The target is TrbI, a protein of the type-F conjugative transfer system of Enterobacterales. The site is mostly helical, with adjoining loops, and mixes hydrophobic side chains with glutamines and arginines. The binder is a nanobody. All structures and outcomes here come from prediction, and none is measured in an experiment.

Target sequence: MSEQNEKPYDGDAVRDGVTMASKTSRWLKGGLLGLAGLLAMTGVAYVTAKAVTPEVVVFDMKGTVDLFMQQSSQLQLDEGRAKALTARFNAALTTSLGEWQASHNAIILVKPAVMSPQRDITDEIRADIARRTQGGM

Starting nanobody: EVQLVESGGGLVQAGGSLRLFCAASGFTFSKYLMAWLRQAPGKRREWVALIFVDGEEFYAKSVKDRFTISRDNAKNTVSLQMNSLKPEDTAIYFCAKTYLLKIEGFDSWGQGTQVTVSS

This is the structural model for those sequences.
């Protein structure tokens, strides 16, 4: 009769020993892996959030347009040439601002919308607008 | 140090032609707009012609179709071909540089070159 040999099966002691050790070890390893995964996801979330935070900068749009209009009016161009030069300026303005914003993680505000000190990019953008308008690279 | 040296002026009969030259040094010539200005006795200095970095040319109404500005970025020179000259073109002519959207306006540091048109 193999039923008393089923007692040497010792399944309860072996199952308890292996099951308890295996169950406890698996639960501890699962908990440690879960904690490591949470820490890794938190670290990725922190770095990602820091990388996507935009910088706020200001640009003097009105002052720039007024300066161009003043300087172009001194040339006393006929209507056709004045329109062409203004179109070059407007294209340069749009492109310069768009490329600056695309190459920086930034939001560009125009004066006077800003009450507090922010980084002012007016001189940098004016130099780029001028370069584009006058045909430089 | 920026230097602009004008030459080619002189005395010419009305209807005649002259070609002015400007030698530039001390700056990156190909970066700047170049211009010719003139000042007649008792009058304010006025612009005559302007050439953009890409070679687009602009002229005062009084000289349009008579004067031609050109530049040579390899030689750092600007020239002004003046045709069909009139007595009212009599002035000291200055070479200048400028940059768009700058407050400074024109830089003209040479002595200029005298152009005299006799009737």
């Amino acid at each position: 009769m193999s039923e008393q040999n089923e007692k040497p099966y010792d399944g309860d002691a072996v199952r308890d020993g292996v099951t308890m050790a295996s169950k406890t070890s698996r639960w501890l390893k699962g908990g440690l892996l879960g904690l490591a995964g949470l820490l890794a996801m938190t670290g990725v979330a922190y770095v990602t959030a820091k990388a996507v935070t935009p910088e706020v900068v200001v640009f003097d749009m009105k002052g720039t347009v007024d300066l161009f209009m003043q300087q172009s009016s001194q040339l006393q161009l006929d209507e056709g040439r004045a329109k062409a030069l203004t179109a070059r300026f407007n294209a340069a303005l749009t492109t310069s601002l768009g490329e600056w914003q695309a190459s920086h993680n930034a939001i560009i505000l125009v004066k006077p919308a800003v009450m507090s000190p922010q980084r002012d990019i007016t001189d940098e953008i004016r130099a780029d607008i001028a370069r584009r308008t006058q045909g430089g690279m | 140090e920026v230097q602009l040296v004008e030459s080619g002026g002189g005395l010419v009969q009305a209807g005649g032609s002259l070609r002015l030259f400007c030698a530039a040094s001390g700056f990156t010539f190909s970066k700047y707009l170049m211009a010719w200005l003139r000042q007649a006795p008792g009058k304010r200095r006025e612009w005559v012609a302007l050439i953009f970095v890409d070679g687009e040319e602009f002229y005062a109404k009084s000289v349009k179709d008579r004067f031609t500005i050109s530049r040579d970025n390899a030689k750092n020179t600007v020239s002004l071909q003046m045709n069909s000259l009139k007595p009212e073109d009599t002035a000291i002519y200055f070479c200048a540089k400028t940059y768009l959207l700058k407050i400074e306006g024109f830089d003209s540091w040479g002595q200029g070159t005298q152009v005299t048109v006799s009737s």

Numbering runs sequentially along each chain and follows no antibody scheme. In the starting model, the nanobody's CDR2 faces target Arg81, Leu85 and Arg88, while CDR3 reaches toward target Phe68, Gln71 and Ala130. Both loops meet target Gln134. This design is the first running best.

The first step swaps Lys102 to Ser in CDR3, and predicted affinity falls sharply. Lys102 hydrogen-bonds to target Gln71 through its backbone, while the serine variant has no reliable placement on the target. Serine has the same backbone groups, so that contact alone does not explain the result.

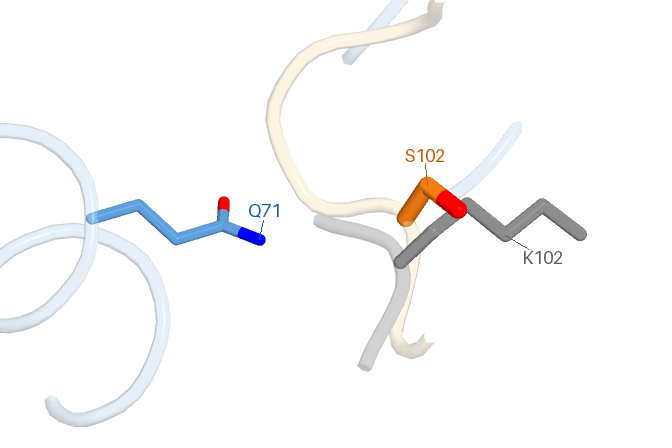
Lys102 to Ser beside target Gln71, with the old side chain in gray, the new one in orange and the target in blue. Dashes in these pictures mark polar contacts in a single prediction; the description keeps to bonds found in a majority of the models.

Swapping Asp54 to His in CDR2 gives a large predicted loss. Asp54 forms a salt bridge with target Arg88, shares a backbone hydrogen bond with Gln134 and rests on Gly135. The variant's binding mode is uncertain, but a bulkier, mostly neutral ring is probably a poor substitute for a carboxylate beside arginine.

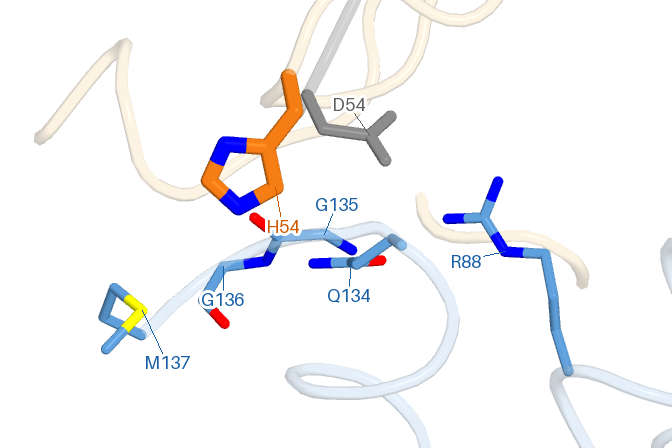
Asp54 to His, laid onto the earlier design's pose, with target Arg88, Gln134 and Gly135.

With Glu56 to Leu, also in CDR2, predicted affinity is about level. Salt bridges to target Arg81 and Arg88 give way to glancing contact. The binder also loses Asp54's backbone bond to target Gln134 and Tyr99's packing on target Ala130 and Gln134. The charge at position 56 appears dispensable, but the swap is not kept.

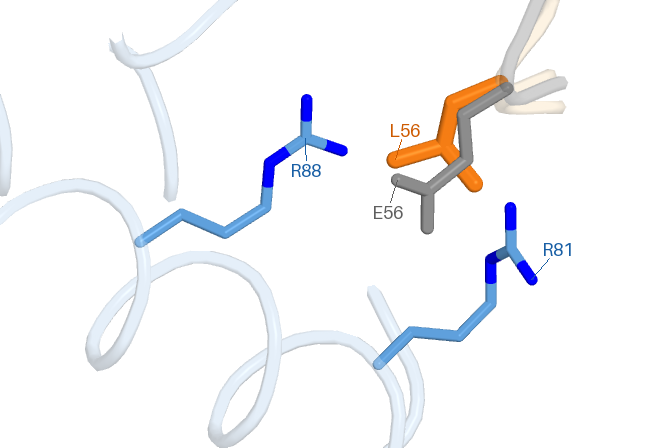
Glu56 to Leu, with target Arg81 and Arg88.

In CDR1, Leu33 to Asp is predicted to bind far worse. Leucine lies against target Gln134, and the aspartate variant finds no clear position. Putting a charge in a partly covered spot may cost hydration without supplying a partner.

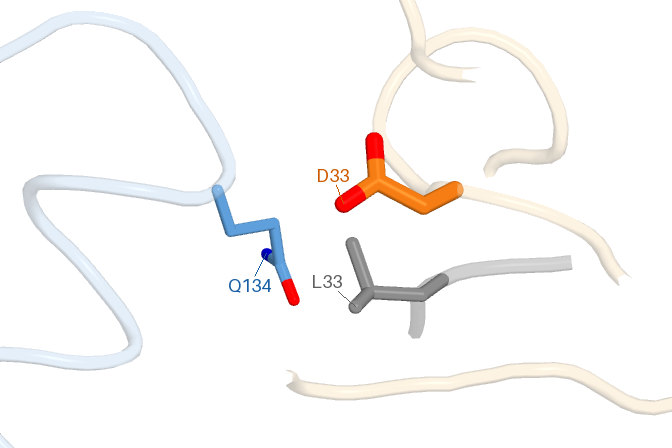
Leu33 to Asp, with target Gln134.

The next step takes CDR2 Phe52 to His, and predicted affinity drops steeply. The phenyl ring sits against target Leu85, Arg88 and Gln134. The variant's contacts cannot be trusted, but a smaller, more polar ring plausibly covers the leucine and the carbon stems of the other side chains less well.

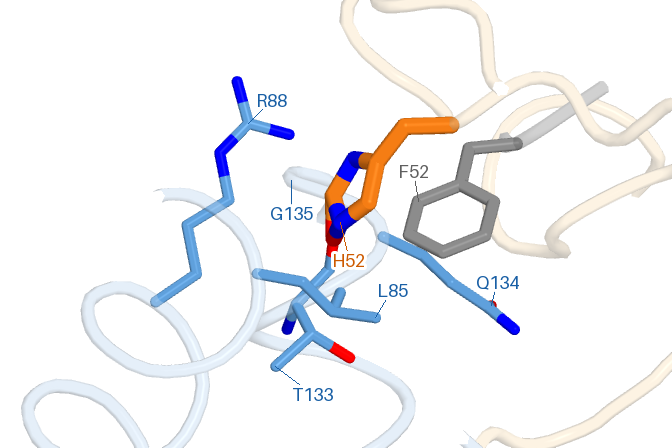
Phe52 to His, with target Leu85, Arg88 and Gln134.

Pairing Lys31 to Asp in CDR1 with Phe52 to Leu in CDR2 brings a predicted loss. Lys31 only grazes target Gln134, whereas Phe52 spans target Leu85, Arg88 and Gln134. The model leaves this variant's placement unresolved. The missing aromatic face is a likely cause, though the charge reversal may contribute.

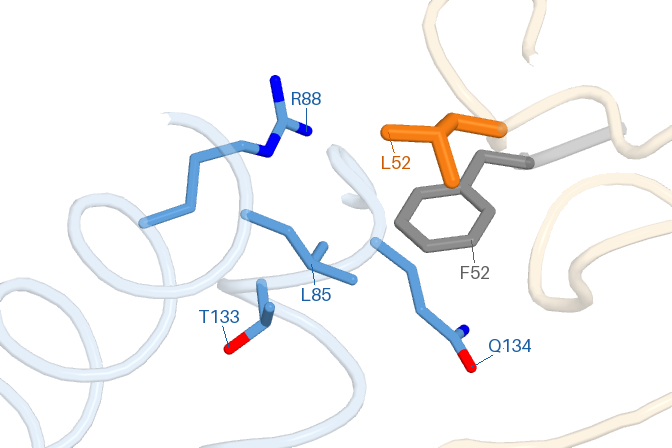
Phe52 to Leu, with target Leu85, Arg88, Thr133 and Gln134.

Leu33 to Asn in CDR1 comes with Tyr99 to Asp in CDR3, and the pair is predicted to bind worse. Both original residues touch target Gln134, and Tyr99 also lies on target Ala130 and hydrogen-bonds to the backbone of Ala127. No dependable complex emerges. Short polar side chains may strip away useful packing, but the two effects cannot be separated.

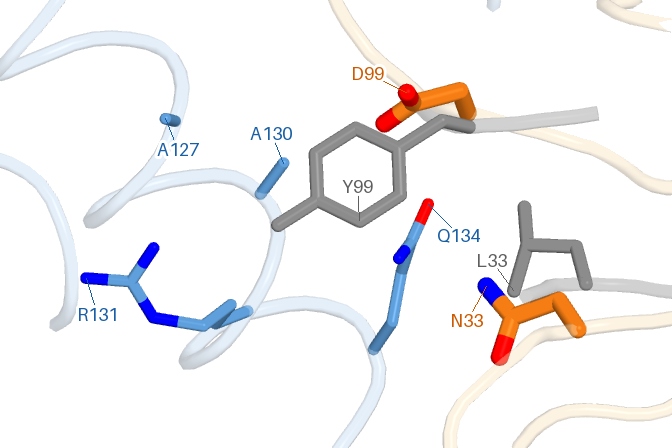
Leu33 to Asn and Tyr99 to Asp, with target Ala127, Ala130, Arg131 and Gln134.

Shortening CDR3 Glu104 to Asp leaves predicted affinity essentially unchanged. Neither residue holds a lasting contact with the target. Elsewhere, binder Lys61 picks up target Gln76 and binder Leu100 reaches target Phe68. The salt bridge from binder Lys64 to target Asp78 disappears, along with some packing by Leu50 and Tyr99. These shifts may cancel, and the starting design remains the running best.

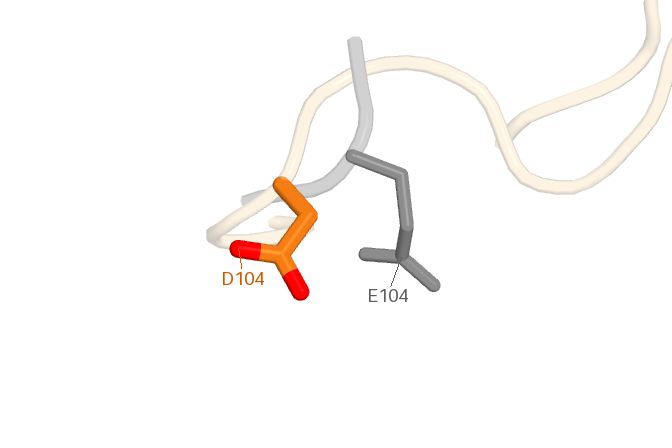
Glu104 to Asp, with no target residue near enough to draw.

A step combining Phe58 to Gln in CDR2 with Tyr99 to Trp in CDR3 produces a large predicted loss. Phe58 lies against target Leu77 and Arg81, and Tyr99 against target Ala130 and Gln134. The variant cannot be placed with confidence. Glutamine gives up a hydrophobic ring, while tryptophan adds bulk and lacks tyrosine's hydroxyl, so either could be responsible.

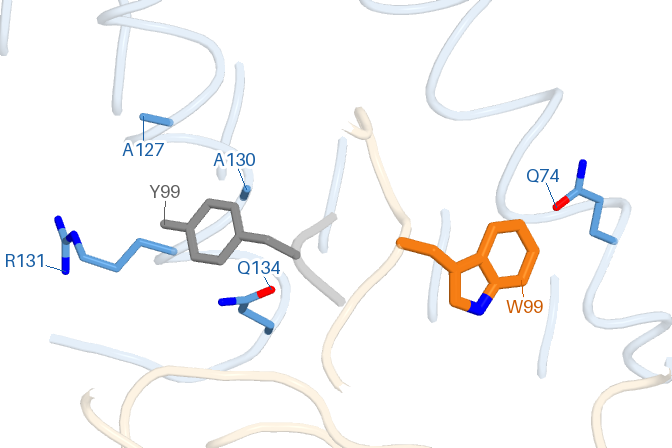
Tyr99 to Trp, laid onto the earlier design's pose, with target Ala127, Ala130, Arg131 and Gln134.

Val53 to Thr and Glu56 to Tyr, both in CDR2, are predicted to bind about as well as the running best. Threonine still hydrogen-bonds to the backbone of target Gln134 but loses valine's packing there and on Gly135. Tyrosine leans on target Arg81 in place of glutamate's salt bridges. Position 56 again looks tolerant, and neither swap is carried forward.

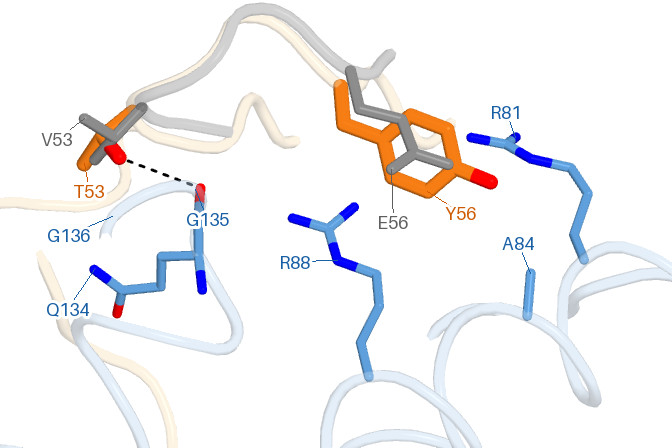
Val53 to Thr and Glu56 to Tyr, with target Arg81, Arg88, Gln134 and Gly135.

When CDR2 Phe58 to Leu is tried alone, predicted affinity falls a long way. The ring's contacts with target Leu77 and Arg81 have no reliable counterpart in the new model. Since leucine is also hydrophobic, the size or flat shape of phenylalanine seems to matter.

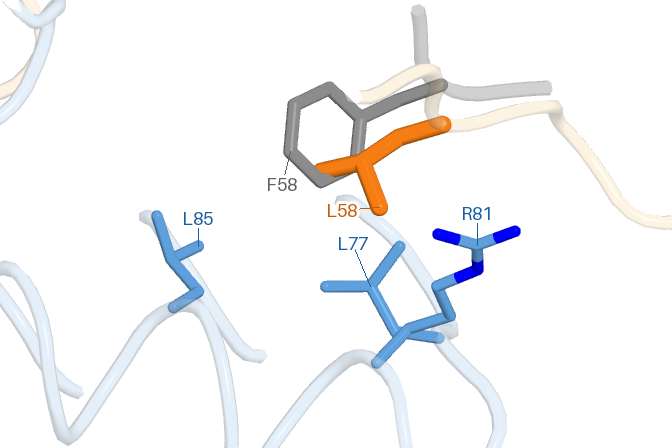
Phe58 to Leu, with target Leu77, Arg81 and Leu85.

Phe58 to Ile together with CDR3 Leu101 to Val is predicted to bind far worse. Leu101 nestles among target Leu67, Phe68, Phe89, Arg126, Ile129 and Ala130, with its backbone bonded to Gln71. The variant's arrangement is uncertain. Valine may be too short for this largely hydrophobic pocket, although losing the ring at position 58 could suffice.

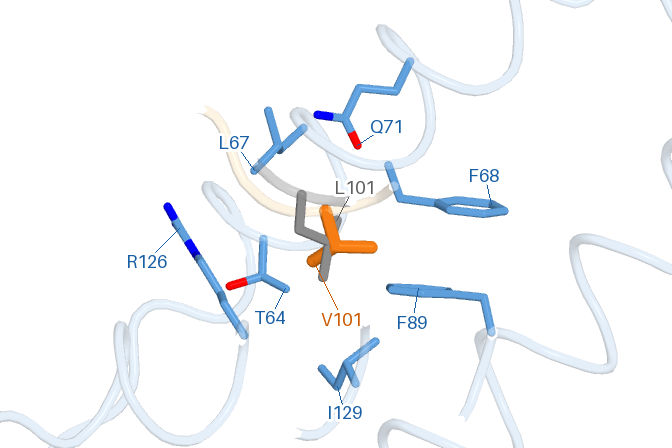
Leu101 to Val, with target Leu67, Phe68, Phe89, Arg126 and Ile129.

The next step swaps Glu56 to Asp in CDR2 and Ile103 to Pro in CDR3, and predicted affinity rises. Aspartate keeps the salt bridges to target Arg81 and Arg88, while position 103 has no consistent contact before or after. Binder Phe58 gains target Leu85, and Tyr99 loses its packing on target Ala130 and Gln134. A shorter acid may pay less to be held still, or proline may stiffen CDR3, but neither is tested alone. Both swaps enter the running best.

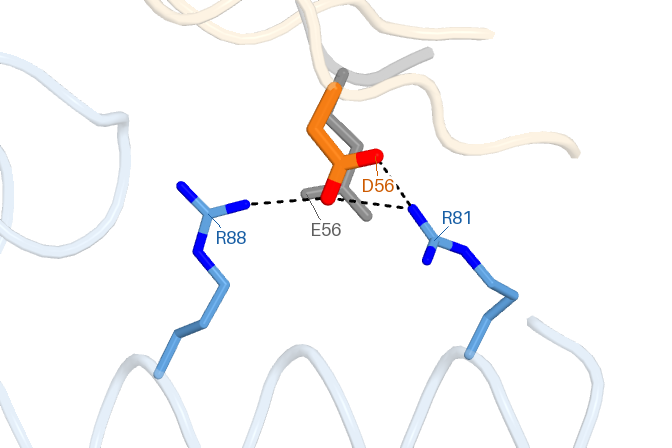
Glu56 to Asp, with target Arg81 and Arg88.

On that background, Phe58 to Tyr in CDR2 with Lys102 to Ser in CDR3 gives a predicted loss. Tyrosine retains target Leu77 and Arg81 but loses Leu85, and serine retains the backbone bond to target Gln71. The added hydroxyl may shift the ring. However, the serine swap alone lowers predicted affinity in the starting design, so tyrosine cannot be singled out. Both are dropped.

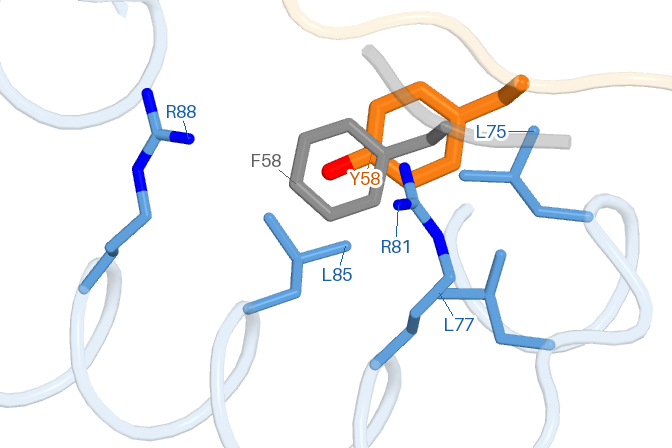
Phe58 to Tyr, with target Leu77, Arg81 and Leu85.

Swapping Thr98 to Val in CDR3 brings a large predicted gain. Threonine makes no persistent target contact, and valine only brushes target Gln134. Nearby, binder Tyr99 recovers its packing on target Ala130 and Gln134, and binder Leu101 settles against Ala130, while Phe58 lets go of target Leu85. Replacing a hydroxyl with a methyl may improve the loop's own packing and so position its neighbors. Val98 joins the running best.

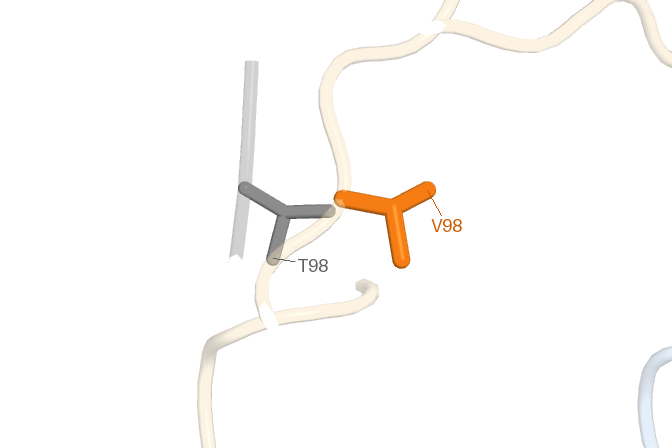
Thr98 to Val, with no target residue near enough to draw.

With Phe58 to Leu in CDR2 and Leu101 to Thr in CDR3, predicted affinity falls heavily. The swaps remove the ring beside target Leu77 and Arg81 and shorten the residue that faces target Phe68 and Phe89, and no credible placement remains. Polar threonine probably suits that pocket poorly, but Phe58 to Leu already gives a large predicted loss on its own. Neither is kept.

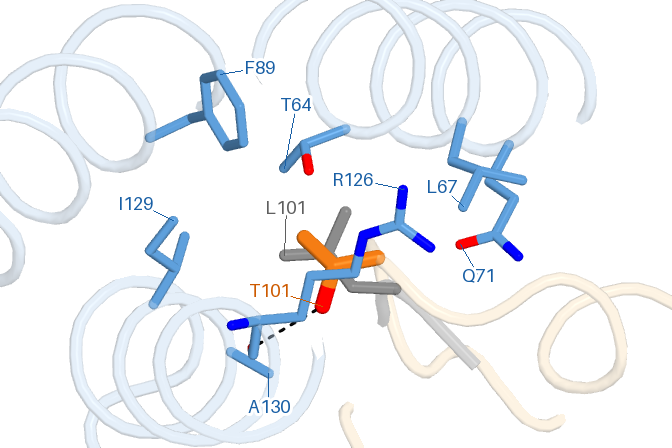
Leu101 to Thr, with target Leu67, Phe89, Arg126, Ile129 and Ala130.

The best design overall carries Glu56 to Asp, Thr98 to Val and Ile103 to Pro. It is predicted to bind far better than the start, with moderate confidence in the modelled interface.

Final nanobody: EVQLVESGGGLVQAGGSLRLFCAASGFTFSKYLMAWLRQAPGKRREWVALIFVDGDEFYAKSVKDRFTISRDNAKNTVSLQMNSLKPEDTAIYFCAKVYLLKPEGFDSWGQGTQVTVSS

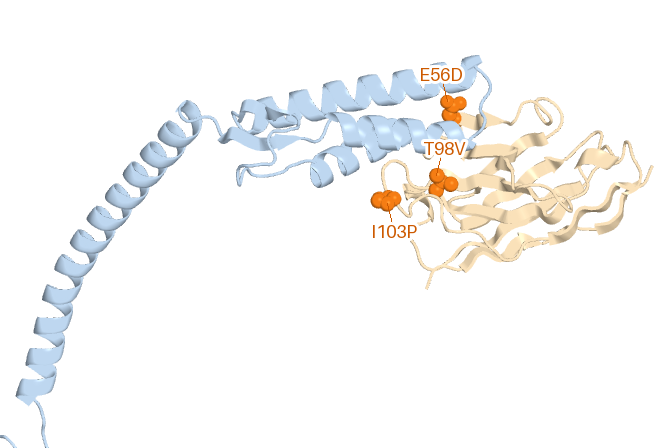
The final complex, with the target in pale blue, the binder in pale orange and the side chains that differ from the start as orange spheres.

Against TrbI, the predictions favor phenylalanines at binder positions 52 and 58, covering the patch formed by target Leu77, Arg81, Leu85 and Arg88. They also favor Asp54 opposite target Arg88 and hydrophobic Leu33 beside target Gln134. In CDR3, Leu101 fills the hydrophobic pocket and Tyr99 covers target Ala130, although both are varied only alongside other swaps. Lys102 is preferred over serine for reasons its contacts do not reveal.

Binder position 56 tolerates uncharged residues despite facing arginines, and the best design has a short acid there. Residues with little direct contact also deserve attention: the predictions favor valine at 98, and proline at 103 in company with Asp56, possibly because they shape CDR3. They disfavor non-aromatic replacements at 58, histidine at 52 or 54 and aspartate at 33, and, less certainly, small or polar side chains at 99 and 101.